# Side-chain swaps in a minibinder against TsaE

The target was the tRNA threonylcarbamoyladenosine biosynthesis protein TsaE from Synechococcales: MFDQISVPRTIQGNSNESSWILNNHDATIQFGECLVKALSNTQILLLDGPLGAGKTSLVKGLGIGLCISEPITSPTFALAHHYLMGERALIHLDLYRLGNPIAANELFFQEEEIANNLNGLMVIEWPSRLKIEINDACKMQIQYLPNGGRKIQLLSFKKDDNRLCTSE

The starting design was a 67-residue minibinder: MGLVIETRGEALAVVERARRRLAKALRRSRVRPKEDPRVRRSRQTFRLLRDEFAPFELDVDWDPLDQ

Here is the predicted structure of the unmutated complex.
């Protein structure tokens, strides 16, 4: 992923430091839009961060980058939303309400099967609800900054199946 | 999703779905099964289910890759 996230000059940060500063809501959306190209070989994106940090705003940016015309809304109550009409299907999960790990895992596998059949991008909010290891994902964390902005960090990424990334 | 498992039949249905997912992951694996992330996470589910469904005393194979 990794040196491929090209952001506008208004977003401070870079791929070498694996972190970016998002000064406002629009910057979060712009970052999501820029992120799409870097995710072309990624099937699962994990978004970690506290309530209100901007996880759904990032997903709205993904939707723009994928040319999805439908409004993207939080799936906290519905658990999953499917956006099938863009350049790539987007499967958006929010596990916040699933405290039972059997329930969280069942939803994950159900939606993973749908995403796999569509060669879609599955994006998951509150991934810590899962009691399974997902080590083939891109993982990003959004944090509050003291001055009202946000910091987003890349914590891990999916390795290419053709072994372009040596085992380290 | 409020998954509530109260009967042996409900527990067996969850295990059977997990078994089918593992079988599918094995068929799709492009690497050795133990190294495939989809196989690995499908296998991890059986440990969780064994622990959670212990009171039902299910007669199932809890380690499907041990064949």
């Amino acid at each position: 992923m990794f040196d491929q996230i090209s952001v506008p000059r208004t977003i401070q940060g870079n791929s070498n430091e694996s972190s970016w500063i998002l000064n406002n809501h629009d910057a979060t959306i712009q970052f999501g839009e820029c992120l799409v190209k870097a995710l072309s070989n990624t099937q699962i994106l994990l978004l970690d961060g506290p309530l209100g940090a901007g996880k759904t705003s990032l997903v709205k940016g993904l939707g723009i980058g994928l040319c999805i015309s439908e409004p993207i809304t939080s799936p906290t109550f519905a658990l999953a939303h499917h956006y099938l009409m863009g350049e790539r299907a987007l499967i958006h999960l929010d596990l916040y309400r699933l405290g039972n790990p059997i329930a969280a895992n069942e939803l994950f596998f159900q939606e993973e099967e749908i995403a796999n059949n569509l060669n879609g991008l599955m994006v998951i909010e509150w991934p810590s609800r899962l009691k399974i290891e997902i080590n083939d994902a891109c993982k990003m964390q959004i944090q509050y900054l003291p001055n009202g902005g946000r910091k987003i960090q890349l914590l891990s990424f999916k390795k290419d199946d053709n072994r372009l990334c040596t085992s380290e | 999703m409020g998954l509530v498992i109260e009967t042996r039949g409900e527990a067996l249905a969850v295990v059977e779905r997990a078994r089918r997912r593992l079988a599918k992951a094995l068929r799709r694996s492009r690497v050795r099964p133990k190294e495939d992330p989809r196989v690995r996470r499908s296998r991890q589910t059986f440990r969780l289910l064994r622990d959670e469904f212990a009171p039902f005393e299910l007669d199932v194979d809890w380690d499907p890759l041990d064949q």

The target site combined a helical stretch, bearing hydrophobic Ile102 and Phe109 among several glutamates, with a loop running from Lys131 to Asp136. The binder faced it with two helices and its N-terminal loop. In the text, residues numbered above 67 belong to the target and the rest to the binder.

All structures and binding outcomes here were predicted by computer, not measured. Each variant was compared with the parent, the best design up to that point.

## 1. Leu3 to Val

Swapping Leu3 to Val, in the N-terminal loop, left predicted affinity about the same. Leucine had packed on the target's Ile102 and Ala103. The shorter valine lost that packing but kept the backbone hydrogen bond to Asn100. The parent was retained.

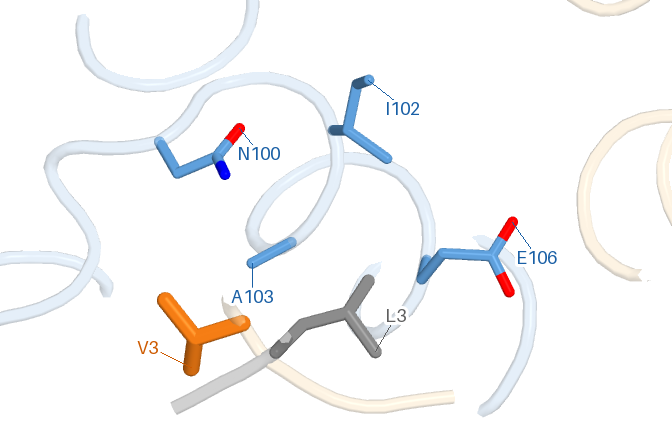
Leu3 to Val near the target's Asn100, Ile102 and Ala103, with the old side chain gray, the new one orange and target residues blue. Only one of the repeated predictions is pictured each time, with dashes for its possible hydrogen bonds; the text follows the consensus of the predictions, so the two can differ.

## 2. Thr45 to Ala

Thr45 to Ala, in the second helix, was predicted to strengthen binding. Threonine had only grazed the target's Asn105, Phe109 and Ile132, whereas alanine packed on Phe109. Removing a branched side chain may have let the helix settle against the aromatic ring. Although Leu48 lost contact with Pro101, this variant became the parent.

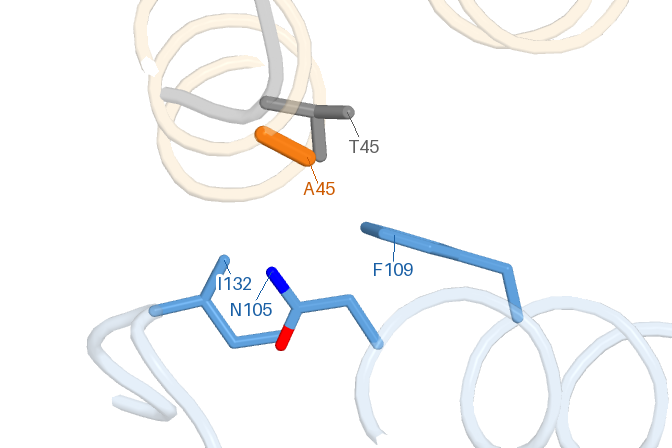
Thr45 to Ala beside the target's Asn105, Phe109 and Ile132.

## 3. Leu3 to Val

On the new parent, Leu3 to Val made no appreciable difference to predicted binding. Packing on the target's Ile102 and Ala103 gave way to a faint contact with Asn100, suggesting that it had contributed little. The swap was not kept.

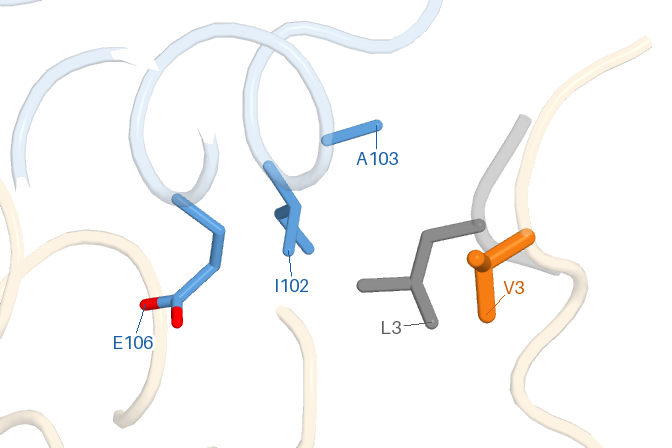
Leu3 to Val near the target's Ile102, Ala103 and Glu106.

## 4. Met1 to Tyr, Arg21 to Tyr and Arg38 to Leu

With Met1 to Tyr, Arg21 to Tyr and Arg38 to Leu together, predicted affinity fell. Tyr1 packed on the target's Arg97, where methionine had made only glancing contacts. In the first helix, Tyr21 lay against Phe109, Gln110 and Glu113 but could not replace arginine's salt bridge to Glu106. In the second, Leu38 lost the hydrogen bond to Asn116.

Elsewhere, Arg20 replaced Arg28 as a partner of Glu113, while Arg17 and Leu48 gained packing. The lost polar bonds may have outweighed these gains, but no single swap could be blamed. The parent stood.

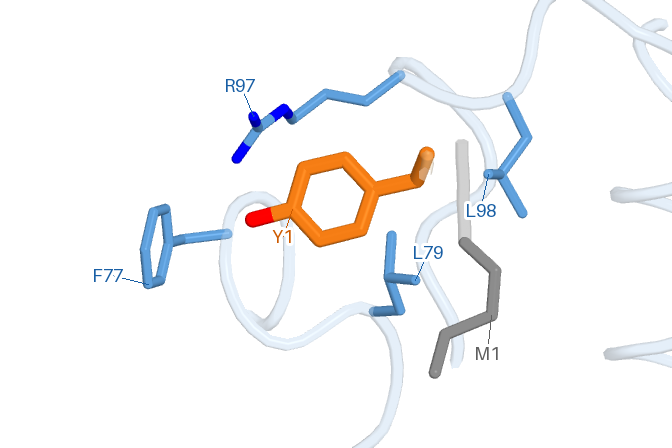
Met1 to Tyr near the target's Leu79, Arg97 and Leu98, with the old binder laid onto the new pose.

## 5. Gln44 to Glu

The modelled interaction got weaker when Gln44, in the second helix, was swapped to Glu. Both residues packed on the target's Ile132 and hydrogen-bonded to the backbone of Glu133, but glutamate no longer packed on Glu133. Placing a negative charge beside that acidic residue was probably unfavorable, and glutamine was retained.

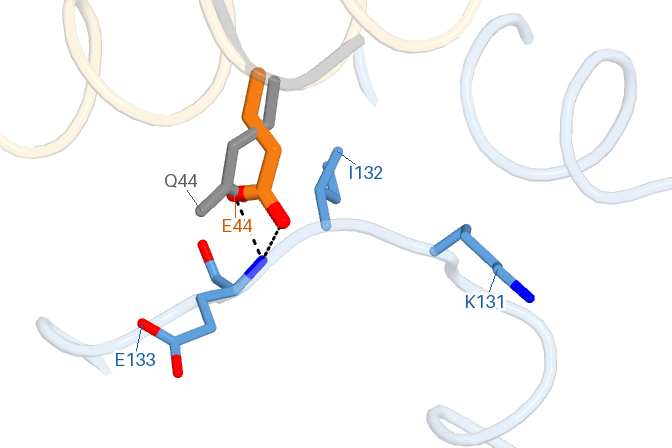
Gln44 to Glu beside the target's Lys131, Ile132 and Glu133.

## 6. Glu35 to Gln

Glu35 to Gln left predicted binding essentially unchanged. Neither side chain made steady target contact from the loop between the helices, so the swap removed a charge outside the interface. It was not adopted.

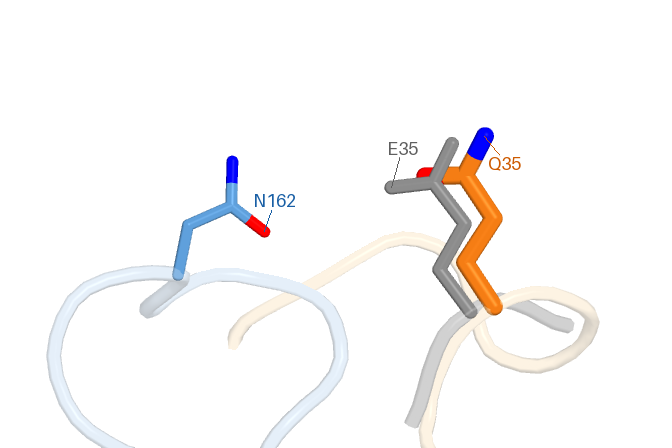
Glu35 to Gln, with the target's Asn162.

## 7. Pro37 to Lys and Arg41 to Asn

Pro37 to Lys combined with Arg41 to Asn, both in the second helix, was expected to reduce affinity sharply. The variant could not be placed reliably on the target, so its contacts were unknown.

In the parent, Pro37 rested on the target's Asp136. Arg41 packed on Phe108, Phe109 and Ile132 while forming salt bridges to Glu112 and Asp136. Short, neutral asparagine could hardly fill both roles, although losing the proline may also have mattered. Both swaps were discarded.

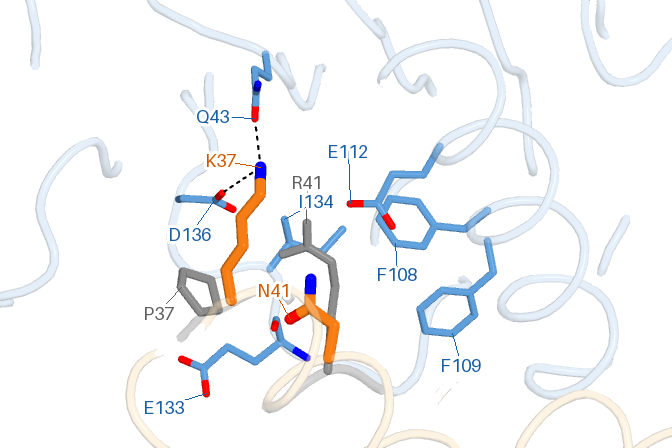
Arg41 to Asn and Pro37 to Lys, with the target's Phe108, Phe109, Glu112 and Asp136.

## 8. Gly2 to Pro, Ser42 to His and Phe56 to Tyr

Predicted binding was stronger after Gly2 to Pro, Ser42 to His and Phe56 to Tyr. Glycine had made no steady contact, but Pro2 packed on the target's Leu79 and Leu98. In the second helix, His42 packed on Phe109, which serine had only brushed. Position 56 stayed clear of the target, and Leu48 gained contact with Lys131.

Better coverage of hydrophobic surface was a plausible cause, though the swaps were not tested separately. All three passed into the new parent.

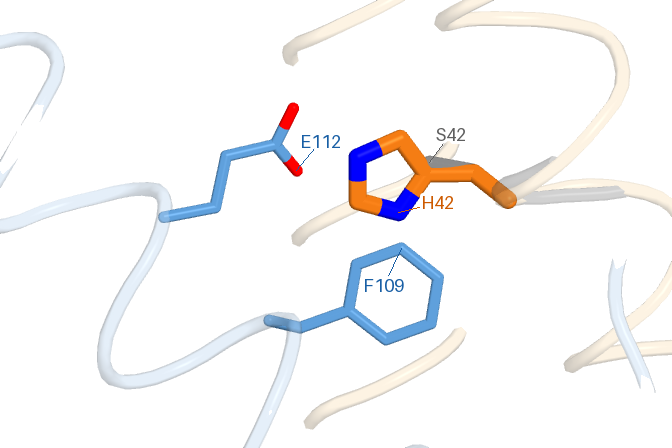
Ser42 to His beside the target's Phe109 and Glu112.

## 9. Arg40 to Val and Phe53 to Leu

Predicted affinity rose with Arg40 to Val and Phe53 to Leu, both in the second helix. Val40 gave up arginine's salt bridge to the target's Glu133, and Leu53 packed on Ile102 as phenylalanine had. Lys24 also lost its salt bridge to Glu113. The contacts did not explain the gain, but those bridges appeared dispensable. This variant became the parent.

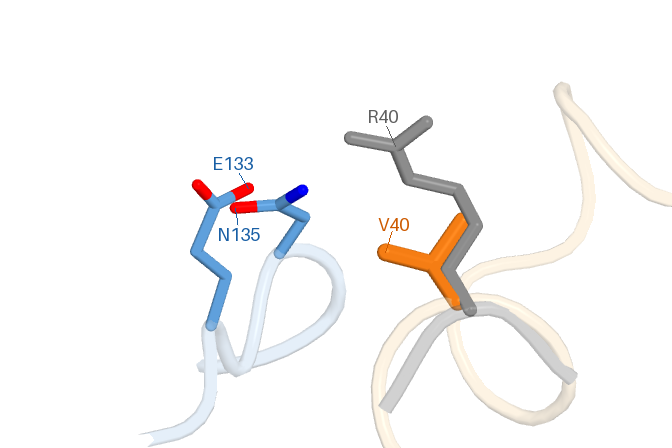
Arg40 to Val near the target's Glu133 and Asn135.

## 10. Leu3 to Val and Arg38 to Lys

Pairing Leu3 to Val with Arg38 to Lys held predicted affinity level. Leu3 now packed on the target's Ala103 and Glu106, and valine kept only the latter contact. Lys38 preserved the positive charge and, like arginine in this parent, merely skimmed the target. Neither swap was kept.

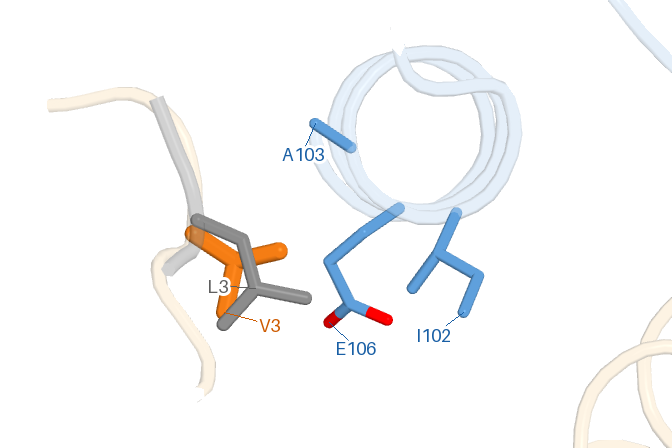
Leu3 to Val near the target's Ile102, Ala103 and Glu106.

## 11. Leu3 to Val

With Leu3 to Val alone, the modelled interaction was about as strong as the parent's. Valine again touched the target's Glu106 but not Ala103, and Leu48 slipped off Ile102. These losses seemed tolerable, but the parent remained.

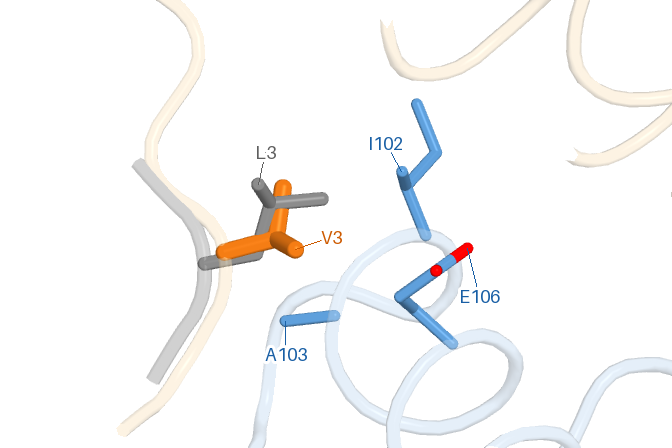
Leu3 to Val alone, with the target's Ile102, Ala103 and Glu106.

## 12. Leu3 to Val and Arg30 to Lys

Leu3 to Val together with Arg30 to Lys had little effect on predicted binding. Valine brought the same contact changes as in variant 11, while position 30, in the connecting loop, had no steady partner with either basic residue. The pair was set aside.

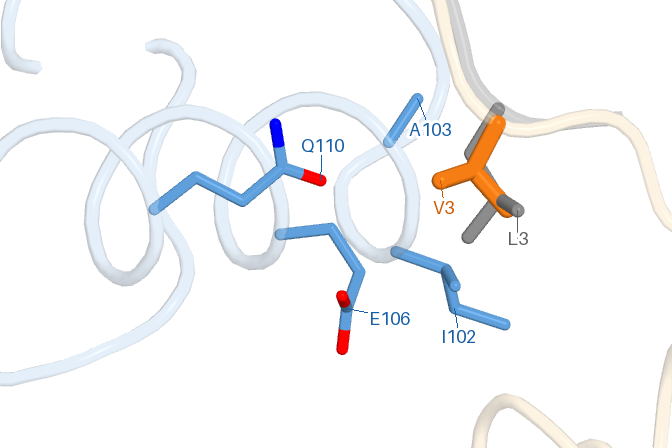
Leu3 to Val near the target's Ala103, Glu106 and Gln110.

## 13. Glu10 to Asp

Predicted affinity held steady when Glu10 was swapped to Asp. This shortened an acidic side chain in the first helix, where neither version engaged the target. The parent was unchanged.

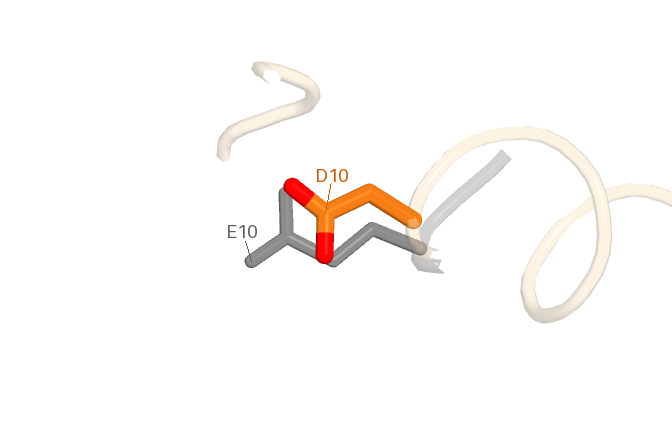
Glu10 to Asp, with no target residue close enough to be drawn.

## 14. Leu3 to His and Glu52 to Gln

Leu3 to His with Glu52 to Gln was predicted to weaken binding. His3 kept contact with the target's Ala103 but lost Glu106, while Gln52, in the second helix, still packed on Ile102. Pro2 came off Leu79, and Leu48 off both Ile102 and Lys131. This wider loosening may explain the result, though either swap could have caused it. Both were dropped.

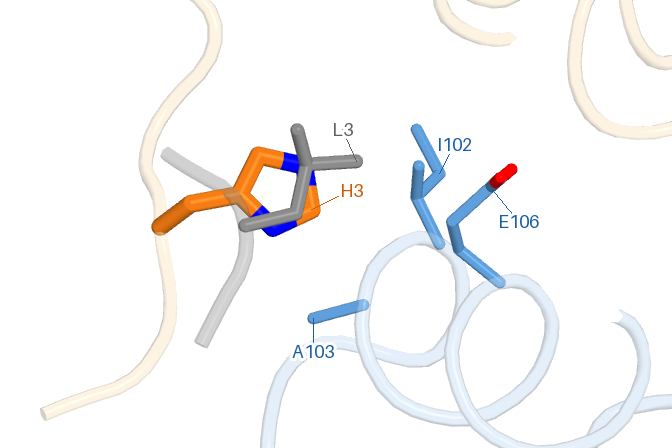
Leu3 to His near the target's Ile102, Ala103 and Glu106.

## 15. Arg38 to Glu, Arg41 to Glu and Ala45 to Met

Predicted binding was far weaker with Arg38 to Glu, Arg41 to Glu and Ala45 to Met. Glu38 made no steady contact. Glu41 lost the salt bridges to the target's Glu112 and Asp136, placed like charge near Glu112, and kept only its packing on Ile134. The bulkier Met45 touched Asn105 as well as Phe109.

Ile5 and Lys24 gained contacts, but Gln44 lost a hydrogen bond to Glu133, and Leu48 shifted from Ile102 and Lys131 to Ile132. Charge reversal at position 41 was the likeliest cause, although it was not isolated. The parent stood.

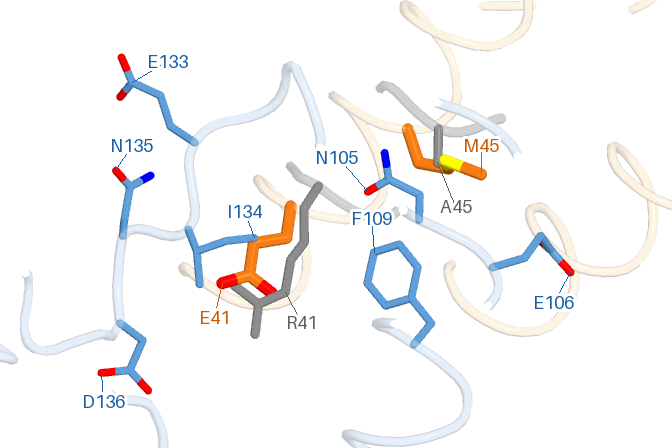
Arg41 to Glu and Ala45 to Met, with the target's Asn105, Phe109, Ile134 and Asp136.

## 16. Arg38 to Lys

Arg38 to Lys on its own scarcely altered predicted affinity. Arginine had grazed the target's Asp136, and lysine lightly touched Glu112 and Asn116 as well. Either basic residue seemed to suit this acidic edge, and arginine stayed.

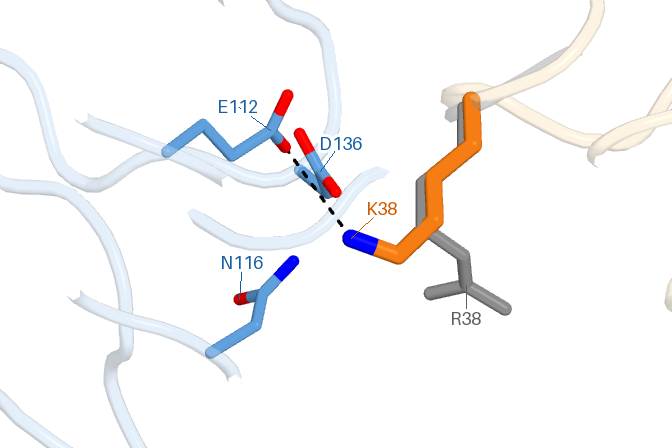
Arg38 to Lys near the target's Glu112, Asn116 and Asp136.

## 17. Met1 to Gln

Swapping Met1 to Gln gave predicted binding comparable to the parent's. The polar glutamine lost only a faint terminal contact with the target's Leu79. It was not carried forward.

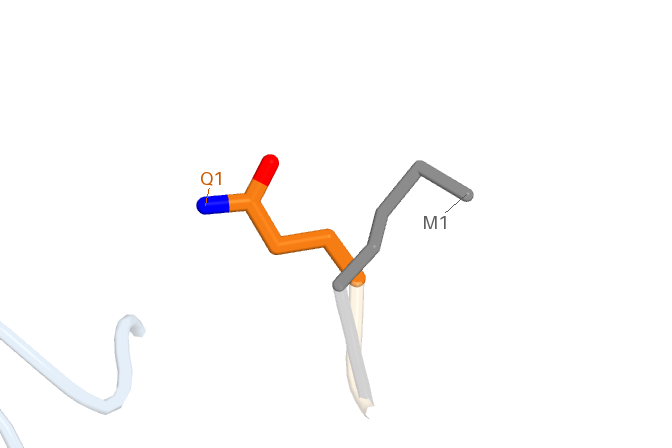
Met1 to Gln, with no target residue close enough to be drawn.

## 18. Ala45 to Ser

Ala45 to Ser was expected neither to enhance nor to reduce affinity. Serine packed on the target's Phe109 as alanine had. Since a hydroxyl was tolerated, threonine's earlier disadvantage probably came from its branched bulk. Alanine was retained.

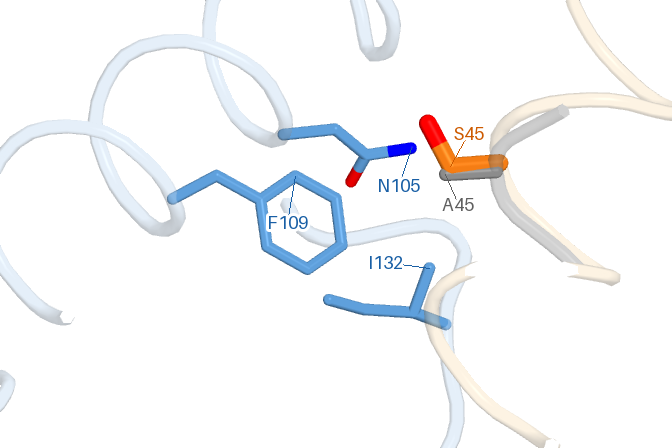
Ala45 to Ser beside the target's Asn105, Phe109 and Ile132.

## The resulting design

Variant 9 was the best overall, with a confidently modelled interface and far stronger predicted binding than the starting design. It carried Gly2 to Pro, Arg40 to Val, Ser42 to His, Thr45 to Ala, Phe53 to Leu and Phe56 to Tyr.

Its sequence was: MPLVIETRGEALAVVERARRRLAKALRRSRVRPKEDPRVVRHRQAFRLLRDELAPYELDVDWDPLDQ

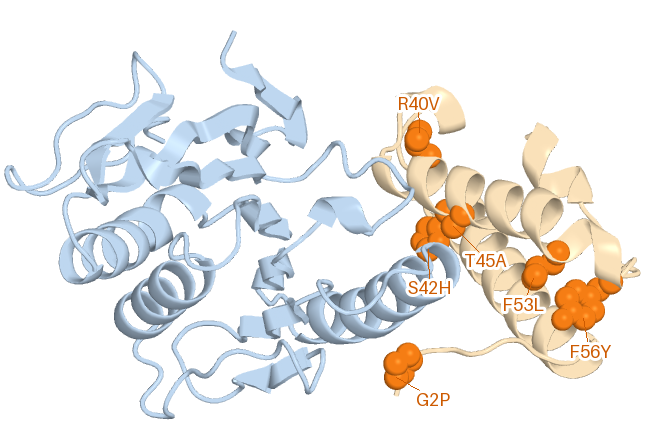
The whole final complex, with the target pale blue, the binder pale orange and side chains that differ from the start as orange spheres.

## What this target wants from a binder

The predictions favored hydrophobic packing bordered by well-placed positive charges. The binder's Arg41 appeared central, laying its long side chain against the target's Phe108, Phe109, Ile132 and Ile134 while pairing with Glu112 and Asp136. Arg17 and Arg21 paired with Glu106, and the neutral amide of Gln44 hydrogen-bonded to Glu133.

The target's Phe109 was best met by a small residue, alanine or serine, at binder position 45, with His42 alongside. Leu48, Leu49, Glu52 and Leu53 covered Ile102, while Pro2 reached Leu79 and Leu98, and Pro37 rested on Asn135 and Asp136. Position 3 accepted leucine or valine, and conservative swaps at 10, 30, 35 and 38 mattered little.

The predictions argued against an acidic residue at 44 and threonine at 45. Combined swaps also cautioned against replacing Arg41 or Arg21, or pairing His3 with Gln52. Not every salt bridge needed preserving, since the best design did without those from positions 24 and 40.